Reading an antibody interface on ClpS, substitution by substitution

Our target is the cyanobacterial ATP-dependent Clp protease adapter protein ClpS: MSVETLEKRSVVRKPAPRYRVLLHNDDFNTMEYVVQVLIQTVAGMTQPQAVSIMMEAHTNGMALVITCAQEHAEFYCETLKNHGLSSTIEPDE

Our starting binder is an antibody Fv, with these heavy-chain and light-chain variable domains: VH: EVQLVQSGAEVKKPGESLKISCRGSGYSIDDYLIGWVRQMPGKGLEWMGIIYPLNSVARYSPSFQGQVTISADKSINTAYLQWSSLKASDTAMYYCARLDINLELFSSSFEYWGQGTLVTVSS VL: DIQMTQSPSSLSASVGDRVTITCRASQSVSTQLNWYQQKPGKTPKLLIYAASNLQSGVPSRFSGSGSGTDFTLTISSLQPEDFATYYCQQTLYFSNWSFGQGTKVEIK

In silico complex, binder last:
Amino acid sequence: MSVETLEKRSVVRKPAPRYRVLLHNDDFNTMEYVVQVLIQTVAGMTQPQAVSIMMEAHTNGMALVITCAQEHAEFYCETLKNHGLSSTIEPDE
Amino acid sequence: EVQLVQSGAEVKKPGESLKISCRGSGYSIDDYLIGWVRQMPGKGLEWMGIIYPLNSVARYSPSFQGQVTISADKSINTAYLQWSSLKASDTAMYYCARLDINLELFSSSFEYWGQGTLVTVSS
Amino acid sequence: DIQMTQSPSSLSASVGDRVTITCRASQSVSTQLNWYQQKPGKTPKLLIYAASNLQSGVPSRFSGSGSGTDFTLTISSLQPEDFATYYCQQTLYFSNWSFGQGTKVEIK
Repeated sequence: MSVETLEKRSVVRKPAPRYRVLLHNDDFNTMEYVVQVLIQTVAGMTQPQAVSIMMEAHTNGMALVITCAQEHAEFYCETLKNHGLSSTIEPDE
Repeated sequence: EVQLVQSGAEVKKPGESLKISCRGSGYSIDDYLIGWVRQMPGKGLEWMGIIYPLNSVARYSPSFQGQVTISADKSINTAYLQWSSLKASDTAMYYCARLDINLELFSSSFEYWGQGTLVTVSS
Repeated sequence: DIQMTQSPSSLSASVGDRVTITCRASQSVSTQLNWYQQKPGKTPKLLIYAASNLQSGVPSRFSGSGSGTDFTLTISSLQPEDFATYYCQQTLYFSNWSFGQGTKVEIK
């Protein structure tokens, strides 16, 4: 029955919060540009994923791009906006 | 070989429903949208709408929004064009076409076309 | 809406003639313009994509040019098999695609 047990319990960190990166509808960019920017920006993004996201955002107003750690979500969102796309992030809950 | 095979010609009466099909083969459905194009007798080509069969998300030309339903069944690589109540003015040839996306040129085009489905609506 | 107007609506020419068909957009479509050929009773066939790129298998007598609002399809030496209707199509914005009304080419 040691202080180590209490310290171990008190030092346990909560998992980092996850964030959803959203793409919003955009009537000013071409389909091809949106698809290309998604592929270039998001690690591991495939063309089928990018086309699906583009179609969903354009048709239904928004689409989930990726769920990831806050720092990555902020980077993706900022990069998408720098390319002229409409993007936001929100907590995954 | 890439092919789009459409369902056969239809003769219908006003008020009847109809669903015509376009089955793709020789390619992966993952990368390609399917469009629908109307050609009325003696007239030009009119874009109706487009669907991504992988996620079944469809977009319509403003002229056709609410007039038809575009759907897909990705398990058999098939797109559909459907009317709930046909009108005589729906008499036309209907083509499906596969959209080719060129990311290097930032352009899209209909490279492959189905053979067409003639729909005749008369009383 | 982006309206596409083709000129002329029809023409008649002799084998060997140079044929020029124009397509004008009501606003800029950049280079997002395709040309299609449709022979009587047949399905449309892509000839030119992205304004000036010749589709594979299309004879080199066909060429496309232009950007913005004014586009041209040229047949350098008309052949008997070129009897068809030709359509331009703009694909700039996903919700606003449109075809021109067509140009019918008849061989004298």

The site is mostly helical. One stretch of ClpS runs from Met31 to Ile39, with loop residues such as Asp27, Phe28 and Thr30 just before it, and another runs from Gln47 to Thr59. At the outset, heavy-chain CDR-H3 lies against the first stretch, CDR-H1 and CDR-H2 lie against the second, and light-chain CDR-L3 reaches across to both. Residues are numbered sequentially along each chain, without an antibody numbering scheme.

Keep in mind that every structure and every verdict on binding here comes from computation, with nothing measured. We compare each mutant with the parent sequence, meaning the best design up to that point.

1. We begin with heavy-chain p.Tyr52His, p.Asn55Thr and p.Leu99Phe, which together are predicted to be very harmful. In the parent sequence, Tyr52 of CDR-H2 rests on target Val51, Ser52 and Met55, and nearby Asn55 hydrogen-bonds to the backbone of that serine. Leu99, in CDR-H3, sits against target Met31. The mutant cannot be placed reliably, so we have no new contacts to read. A smaller, more polar ring may cover the helix poorly, or phenylalanine may crowd the methionine, but we cannot separate these possibilities. We keep the starting design.

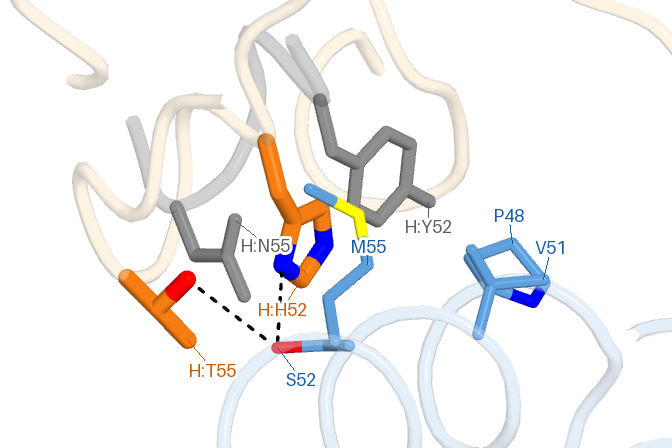
Heavy-chain p.Tyr52His and p.Asn55Thr beside target Pro48, Val51, Ser52 and Met55, with old side chains in gray, new ones in orange and target residues in blue. Here and below, any dashes link polar atoms that lie close in one sampled model; a bond that most other predictions lack is treated as absent in the text.

2. Light-chain p.Ser95Asp, in CDR-L3, is computed to be unfavorable. The serine has no consistent partner, whereas the aspartate forms a hydrogen bond to target His58. That sounds like a gain, but look at the heavy chain: Asn55 and Arg59 lose their bonds to the backbone of target Ser52 and His58, and Leu99 comes off target Met31. The new bond seems to cost more elsewhere than it brings, and the substitution is dropped.

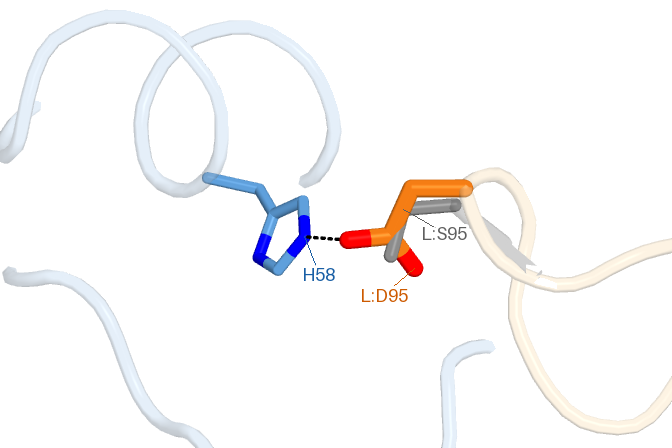
Light-chain p.Ser95Asp near target His58, with the earlier binder overlaid on the new pose.

3. Heavy-chain p.Leu33Gln and p.Ile101Tyr, with light-chain p.Tyr93Glu, are predicted to destabilize the complex severely. The original residues all meet nonpolar partners: heavy-chain Leu33 lies on target Met55, heavy-chain Ile101 on Met31, and light-chain Tyr93 on Phe28. No dependable pose emerges for the mutant. Bringing polar groups to these greasy surfaces is a plausible cause, as is the bulk of the new tyrosine, though no single substitution can be blamed. The parent sequence stands.

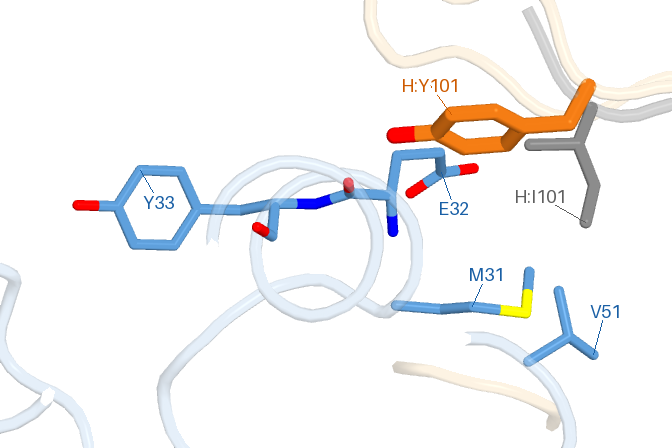
Heavy-chain p.Ile101Tyr overlaid on the parent pose, near target Met31, Glu32, Tyr33 and Val51.

4. Now take heavy-chain p.Asp31Trp and p.Ala58Pro with light-chain p.Phe94Asp, a set computed to be highly unfavorable. The heavy-chain positions are marginal, with Asp31 grazing target Pro48 and Ala58 grazing Met55 and Thr59. Light-chain Phe94, however, bridges the helices by contacting target Met31, Met55 and His58. The mutant's position is too uncertain to interpret. I suspect the loss of that ring and the arrival of a charge between methionines, although proline could also distort CDR-H2. We retain none of these.

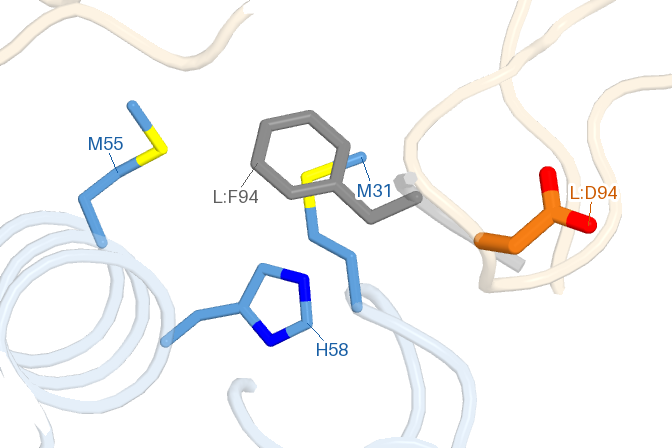
Light-chain p.Phe94Asp overlaid on the parent pose, near target Met31, Met55 and His58.

5. Within heavy-chain CDR-H3, p.Leu103Asp, p.Ser107Asn and p.Ser108Arg are jointly predicted to be very harmful. In the parent sequence, Leu103 leans on target Glu32 and Val35, Ser107 only brushes Glu32, and Ser108 hydrogen-bonds to that glutamate through backbone and side chain. The mutant yields no trustworthy pose. Aspartate may be repelled by the glutamate, and arginine, despite its complementary charge, may be too long for the serine's place. The set is discarded.

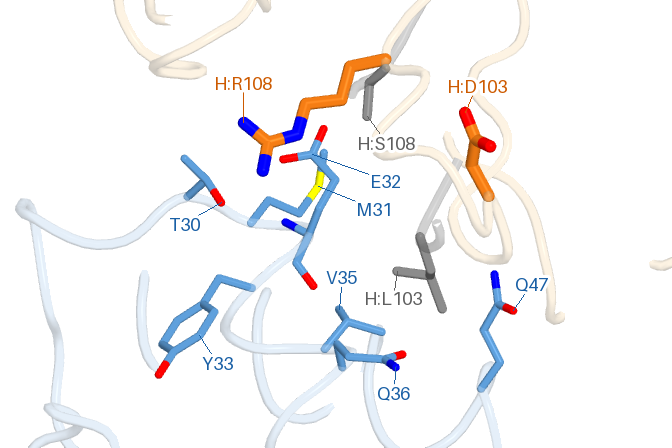
Heavy-chain p.Leu103Asp and p.Ser108Arg overlaid on the parent pose, near target Thr30, Met31, Glu32, Tyr33, Val35, Gln36 and Gln47.

6. Heavy-chain p.Ser108Leu, on its own, is predicted to destabilize the complex greatly. Again we get no reliable placement, but this time a single substitution is responsible. Leucine has no side-chain donor to offer target Glu32, and it puts hydrocarbon beside a carboxylate. I infer that this position needs a compact polar residue, and the serine stays.

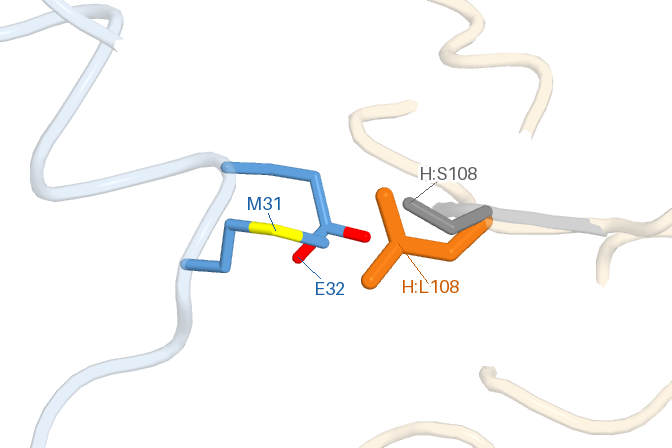
Heavy-chain p.Ser108Leu overlaid on the parent pose, near target Met31 and Glu32.

7. Light-chain p.Tyr93His is predicted to be harmless, with no real benefit either. Tyrosine lies against target Phe28, while histidine merely skims Asp27 and Phe28. On the heavy chain, the Ala58 backbone gains a bond to target Thr59 and Ile101 reaches Glu32, but Asn55 loses its bond to the Ser52 backbone. The ring contact with target Phe28 thus looks dispensable. A tie leaves the parent sequence in place.

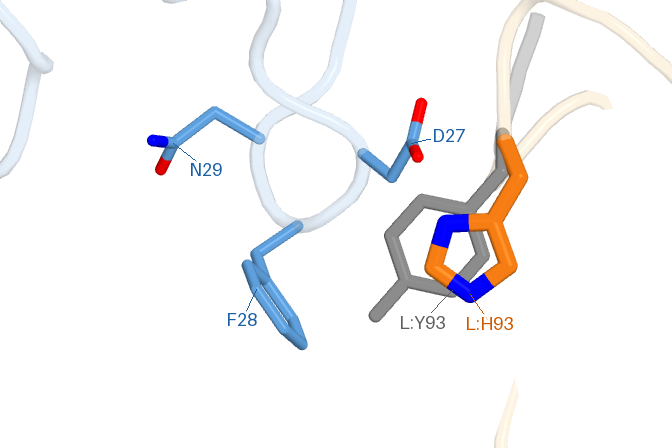
Light-chain p.Tyr93His beside target Asp27, Phe28 and Asn29.

8. In CDR-L1, light-chain p.Gln32Leu is computed to be neutral. Glutamine makes only glancing contact with target Thr30 and Glu32, and leucine keeps just the touch on Thr30. Light-chain Tyr93 settles against target Asp27, while heavy-chain Asn55 again gives up its bond to the Ser52 backbone. This looks like a tolerant position on the rim, and we keep the glutamine.

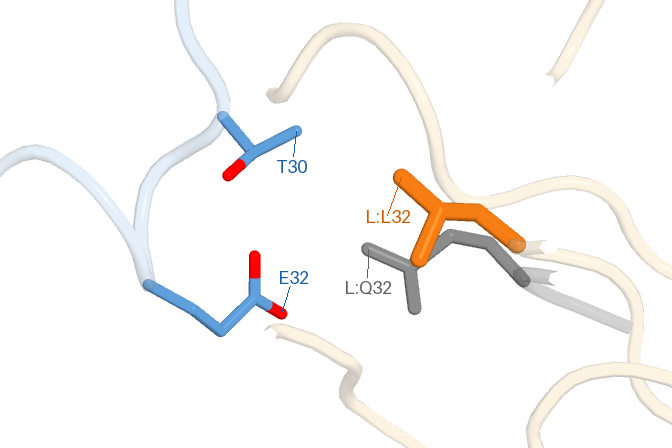
Light-chain p.Gln32Leu beside target Thr30 and Glu32.

9. Heavy-chain p.Tyr52Phe is predicted to be helpful. Phenylalanine keeps the tyrosine's contacts with target Val51, Ser52 and Met55 and adds Pro48. Heavy-chain Leu54 also comes to rest on that proline, although heavy-chain Leu99 leaves target Met31. The only chemical difference is a hydroxyl, which had no hydrogen bond to the target, so removing it probably lets the ring sit more snugly on this largely nonpolar face. This mutant becomes the parent sequence.

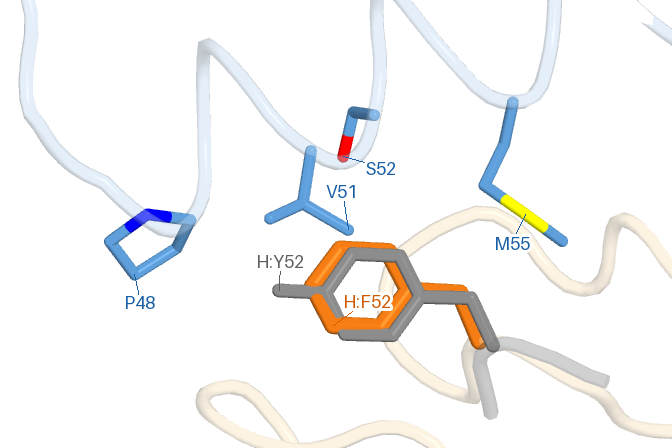
Heavy-chain p.Tyr52Phe beside target Pro48, Val51, Ser52 and Met55.

10. Heavy-chain p.Phe52Tyr and p.Ile101Phe, combined with light-chain p.Gln32Asn, are computed to be unfavorable. The restored tyrosine holds target Val51 and Ser52 but misses Pro48 and Met55. Heavy-chain Leu33 leaves target Val51 and Leu54 leaves Pro48, which heavy-chain Asp30 now contacts. Meanwhile, heavy-chain Phe101 spreads from target Met31 to Glu32 and Val51, and light-chain Asn32 just grazes Thr30. The result agrees with a preference for Phe52, though the larger residue at 101 may also displace its neighbors. We stay with the parent sequence.

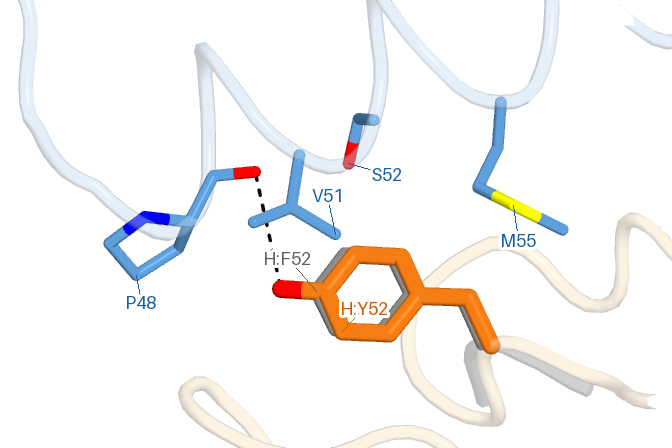
Heavy-chain p.Phe52Tyr beside target Pro48, Val51, Ser52 and Met55.

11. Heavy-chain p.Phe52Leu and p.Phe106Ala, with light-chain p.Ser95Ile, are predicted to destabilize the complex. Leucine retains target Val51 and Ser52 without reaching Pro48 or Met55. In CDR-H3, Phe106 covers target Glu32, Tyr33 and Gln36, whereas alanine scarcely reaches Glu32. There are gains: light-chain Ile95 presses on target His58, heavy-chain Asp31 meets Pro48, and heavy-chain Asn55 adds a bond to Ser52. These apparently fail to repay the lost coverage of both helices, so nothing is carried forward.

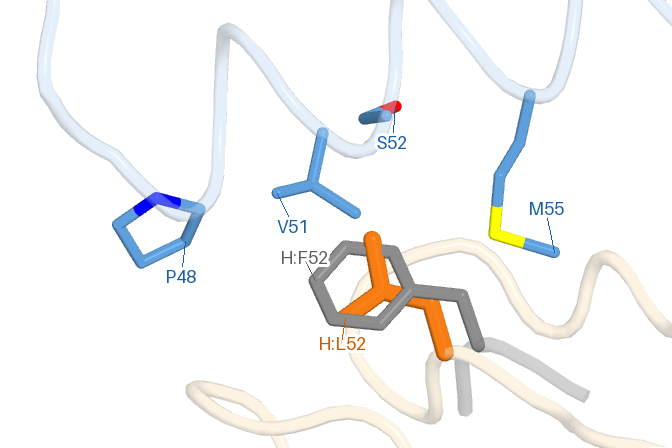
Heavy-chain p.Phe52Leu beside target Pro48, Val51, Ser52 and Met55.

12. Heavy-chain p.Asp30Ala and p.Phe106Leu, with light-chain p.Tyr93Lys, are computed to be favorable. Unlike alanine, leucine at 106 preserves the contacts with target Glu32, Tyr33 and Gln36. The other positions give up faint contacts, heavy-chain 30 with target Pro48 and light-chain 93 with Asp27 and Phe28. Around them, heavy-chain Asp31 meets target Pro48, heavy-chain Leu103 shifts from Glu32 to Gln36, and light-chain Gln32 hydrogen-bonds to Glu32. Better seating, or a more positive charge facing an acidic target, could explain the gain. Credit belongs to the set, which enters the parent sequence.

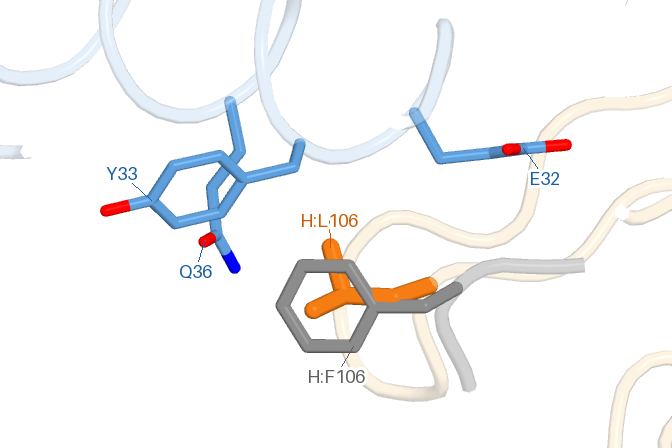
Heavy-chain p.Phe106Leu beside target Glu32, Tyr33 and Gln36.

13. With heavy-chain p.Ile101Leu, predicted binding is essentially unchanged. Isoleucine contacts target Met31, and leucine contacts Val35 instead, while heavy-chain Leu103 moves from target Gln36 back to Glu32. One hydrophobic contact seems to be traded for an equivalent one. We keep the isoleucine.

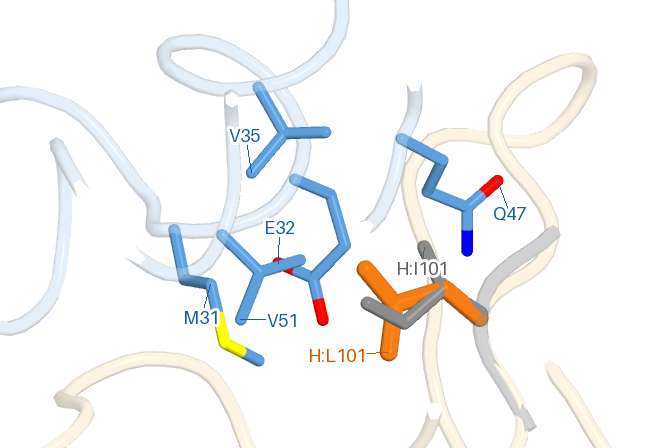
Heavy-chain p.Ile101Leu among target Met31, Glu32, Val35, Gln47 and Val51.

14. Heavy-chain p.Val57Leu, with light-chain p.Gln32His and p.Asn96Arg, is predicted to stabilize the complex. In CDR-H2, leucine keeps the valine's hold on target Met55 and Thr59 and extends to Glu56. On the light chain, His32 only brushes target Thr30 and Glu32, forfeiting the glutamine's hydrogen bond, while Ser95 gains a bond to His58. Light-chain position 96 has no lasting target contact before or after. The leucine's longer reach is an attractive explanation, but it is not tested alone. All three substitutions join the parent sequence.

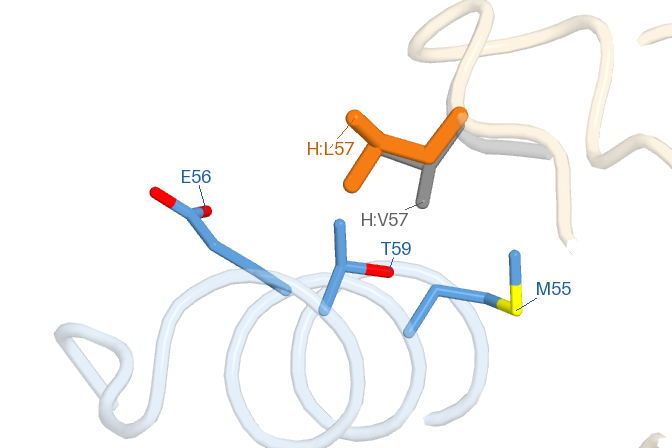
Heavy-chain p.Val57Leu beside target Met55, Glu56 and Thr59.

15. Heavy-chain p.Arg59Lys and p.Ser107Arg, with light-chain p.Leu92Asn, are together predicted to be harmless but no better. Lysine still lies against target His58, though without the arginine's hydrogen bond. Heavy-chain 107 remains barely in reach of target Glu32, as light-chain 92 does of Thr30. Notice that an arginine near a glutamate does not automatically form a salt bridge. The parent sequence is unchanged.

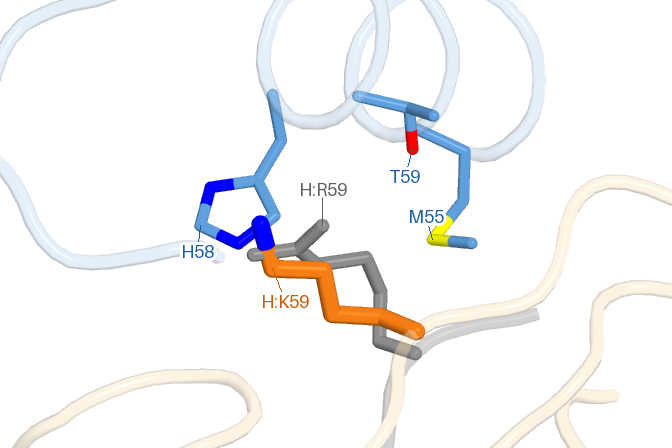
Heavy-chain p.Arg59Lys beside target Met55, His58 and Thr59.

16. Heavy-chain p.Arg59Asn, p.Leu103Val and p.Ser108Asn are computed to be neutral overall. Asn59 gives up target His58 and hydrogen-bonds to Thr59. Val103 behaves like the leucine, contacting target Val35 and Gln36 and bonding to Gln36 through its own backbone. Asn108 loses the serine's backbone bond but keeps a side-chain bond to target Glu32, and both it and heavy-chain Leu99 now meet Met31. Asparagine is about as large as leucine, so its tolerance here suggests that hydrogen bonding to the glutamate matters more than being as small as serine. The set is not adopted.

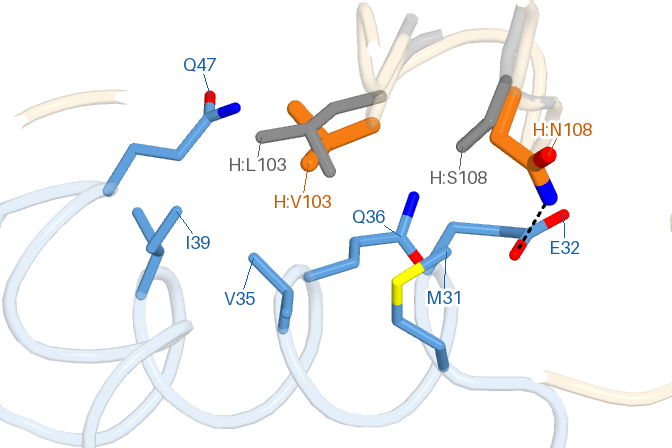
Heavy-chain p.Leu103Val and p.Ser108Asn among target Met31, Glu32, Val35, Gln36, Ile39 and Gln47.

The best design overall is mutant 14, predicted to bind far better than the start, with a confidently modelled interface. It carries heavy-chain p.Asp30Ala, p.Tyr52Phe, p.Val57Leu and p.Phe106Leu, and light-chain p.Gln32His, p.Tyr93Lys and p.Asn96Arg.

Here is its sequence: VH: EVQLVQSGAEVKKPGESLKISCRGSGYSIADYLIGWVRQMPGKGLEWMGIIFPLNSLARYSPSFQGQVTISADKSINTAYLQWSSLKASDTAMYYCARLDINLELLSSSFEYWGQGTLVTVSS VL: DIQMTQSPSSLSASVGDRVTITCRASQSVSTHLNWYQQKPGKTPKLLIYAASNLQSGVPSRFSGSGSGTDFTLTISSLQPEDFATYYCQQTLKFSRWSFGQGTKVEIK

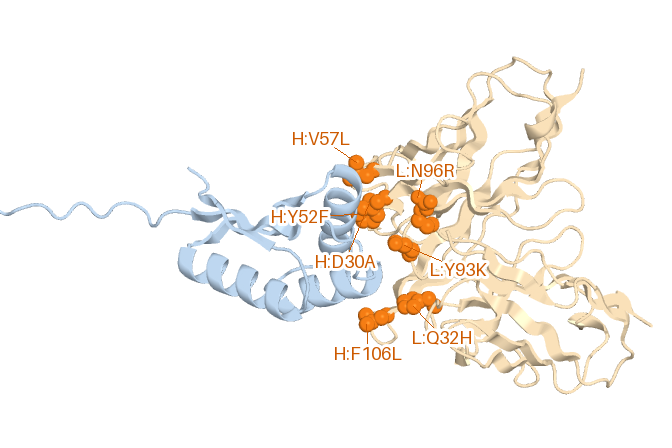
The whole final complex, with the target in pale blue, the binder in pale orange and side chains that differ from the start as orange spheres.

So what does ClpS want from a binder? The predictions favor nonpolar cover over target Pro48, Val51 and Met55, with phenylalanine at heavy-chain 52, supported by heavy-chain Leu33, Leu54 and Leu57. They favor keeping light-chain Phe94 across target Met31, Met54, Met55 and His58. Along the other helix, medium aliphatic side chains suit heavy-chain 101, 103 and 106. Target Glu32 calls for a compact hydrogen-bond donor at heavy-chain 108, serine or possibly asparagine. Heavy-chain Asn55 and Arg59 and light-chain Ser95 add polar contacts, though heavy-chain 59, like light-chain 32 and 93, tolerates some change.

The clearest things to avoid, by these predictions, are leucine at heavy-chain 108, aspartate at light-chain 95 and the tyrosine hydroxyl at heavy-chain 52. With less certainty, because those substitutions come in groups, they also argue against putting polar or charged groups on the hydrophobic patches, or trimming heavy-chain 106 down to alanine.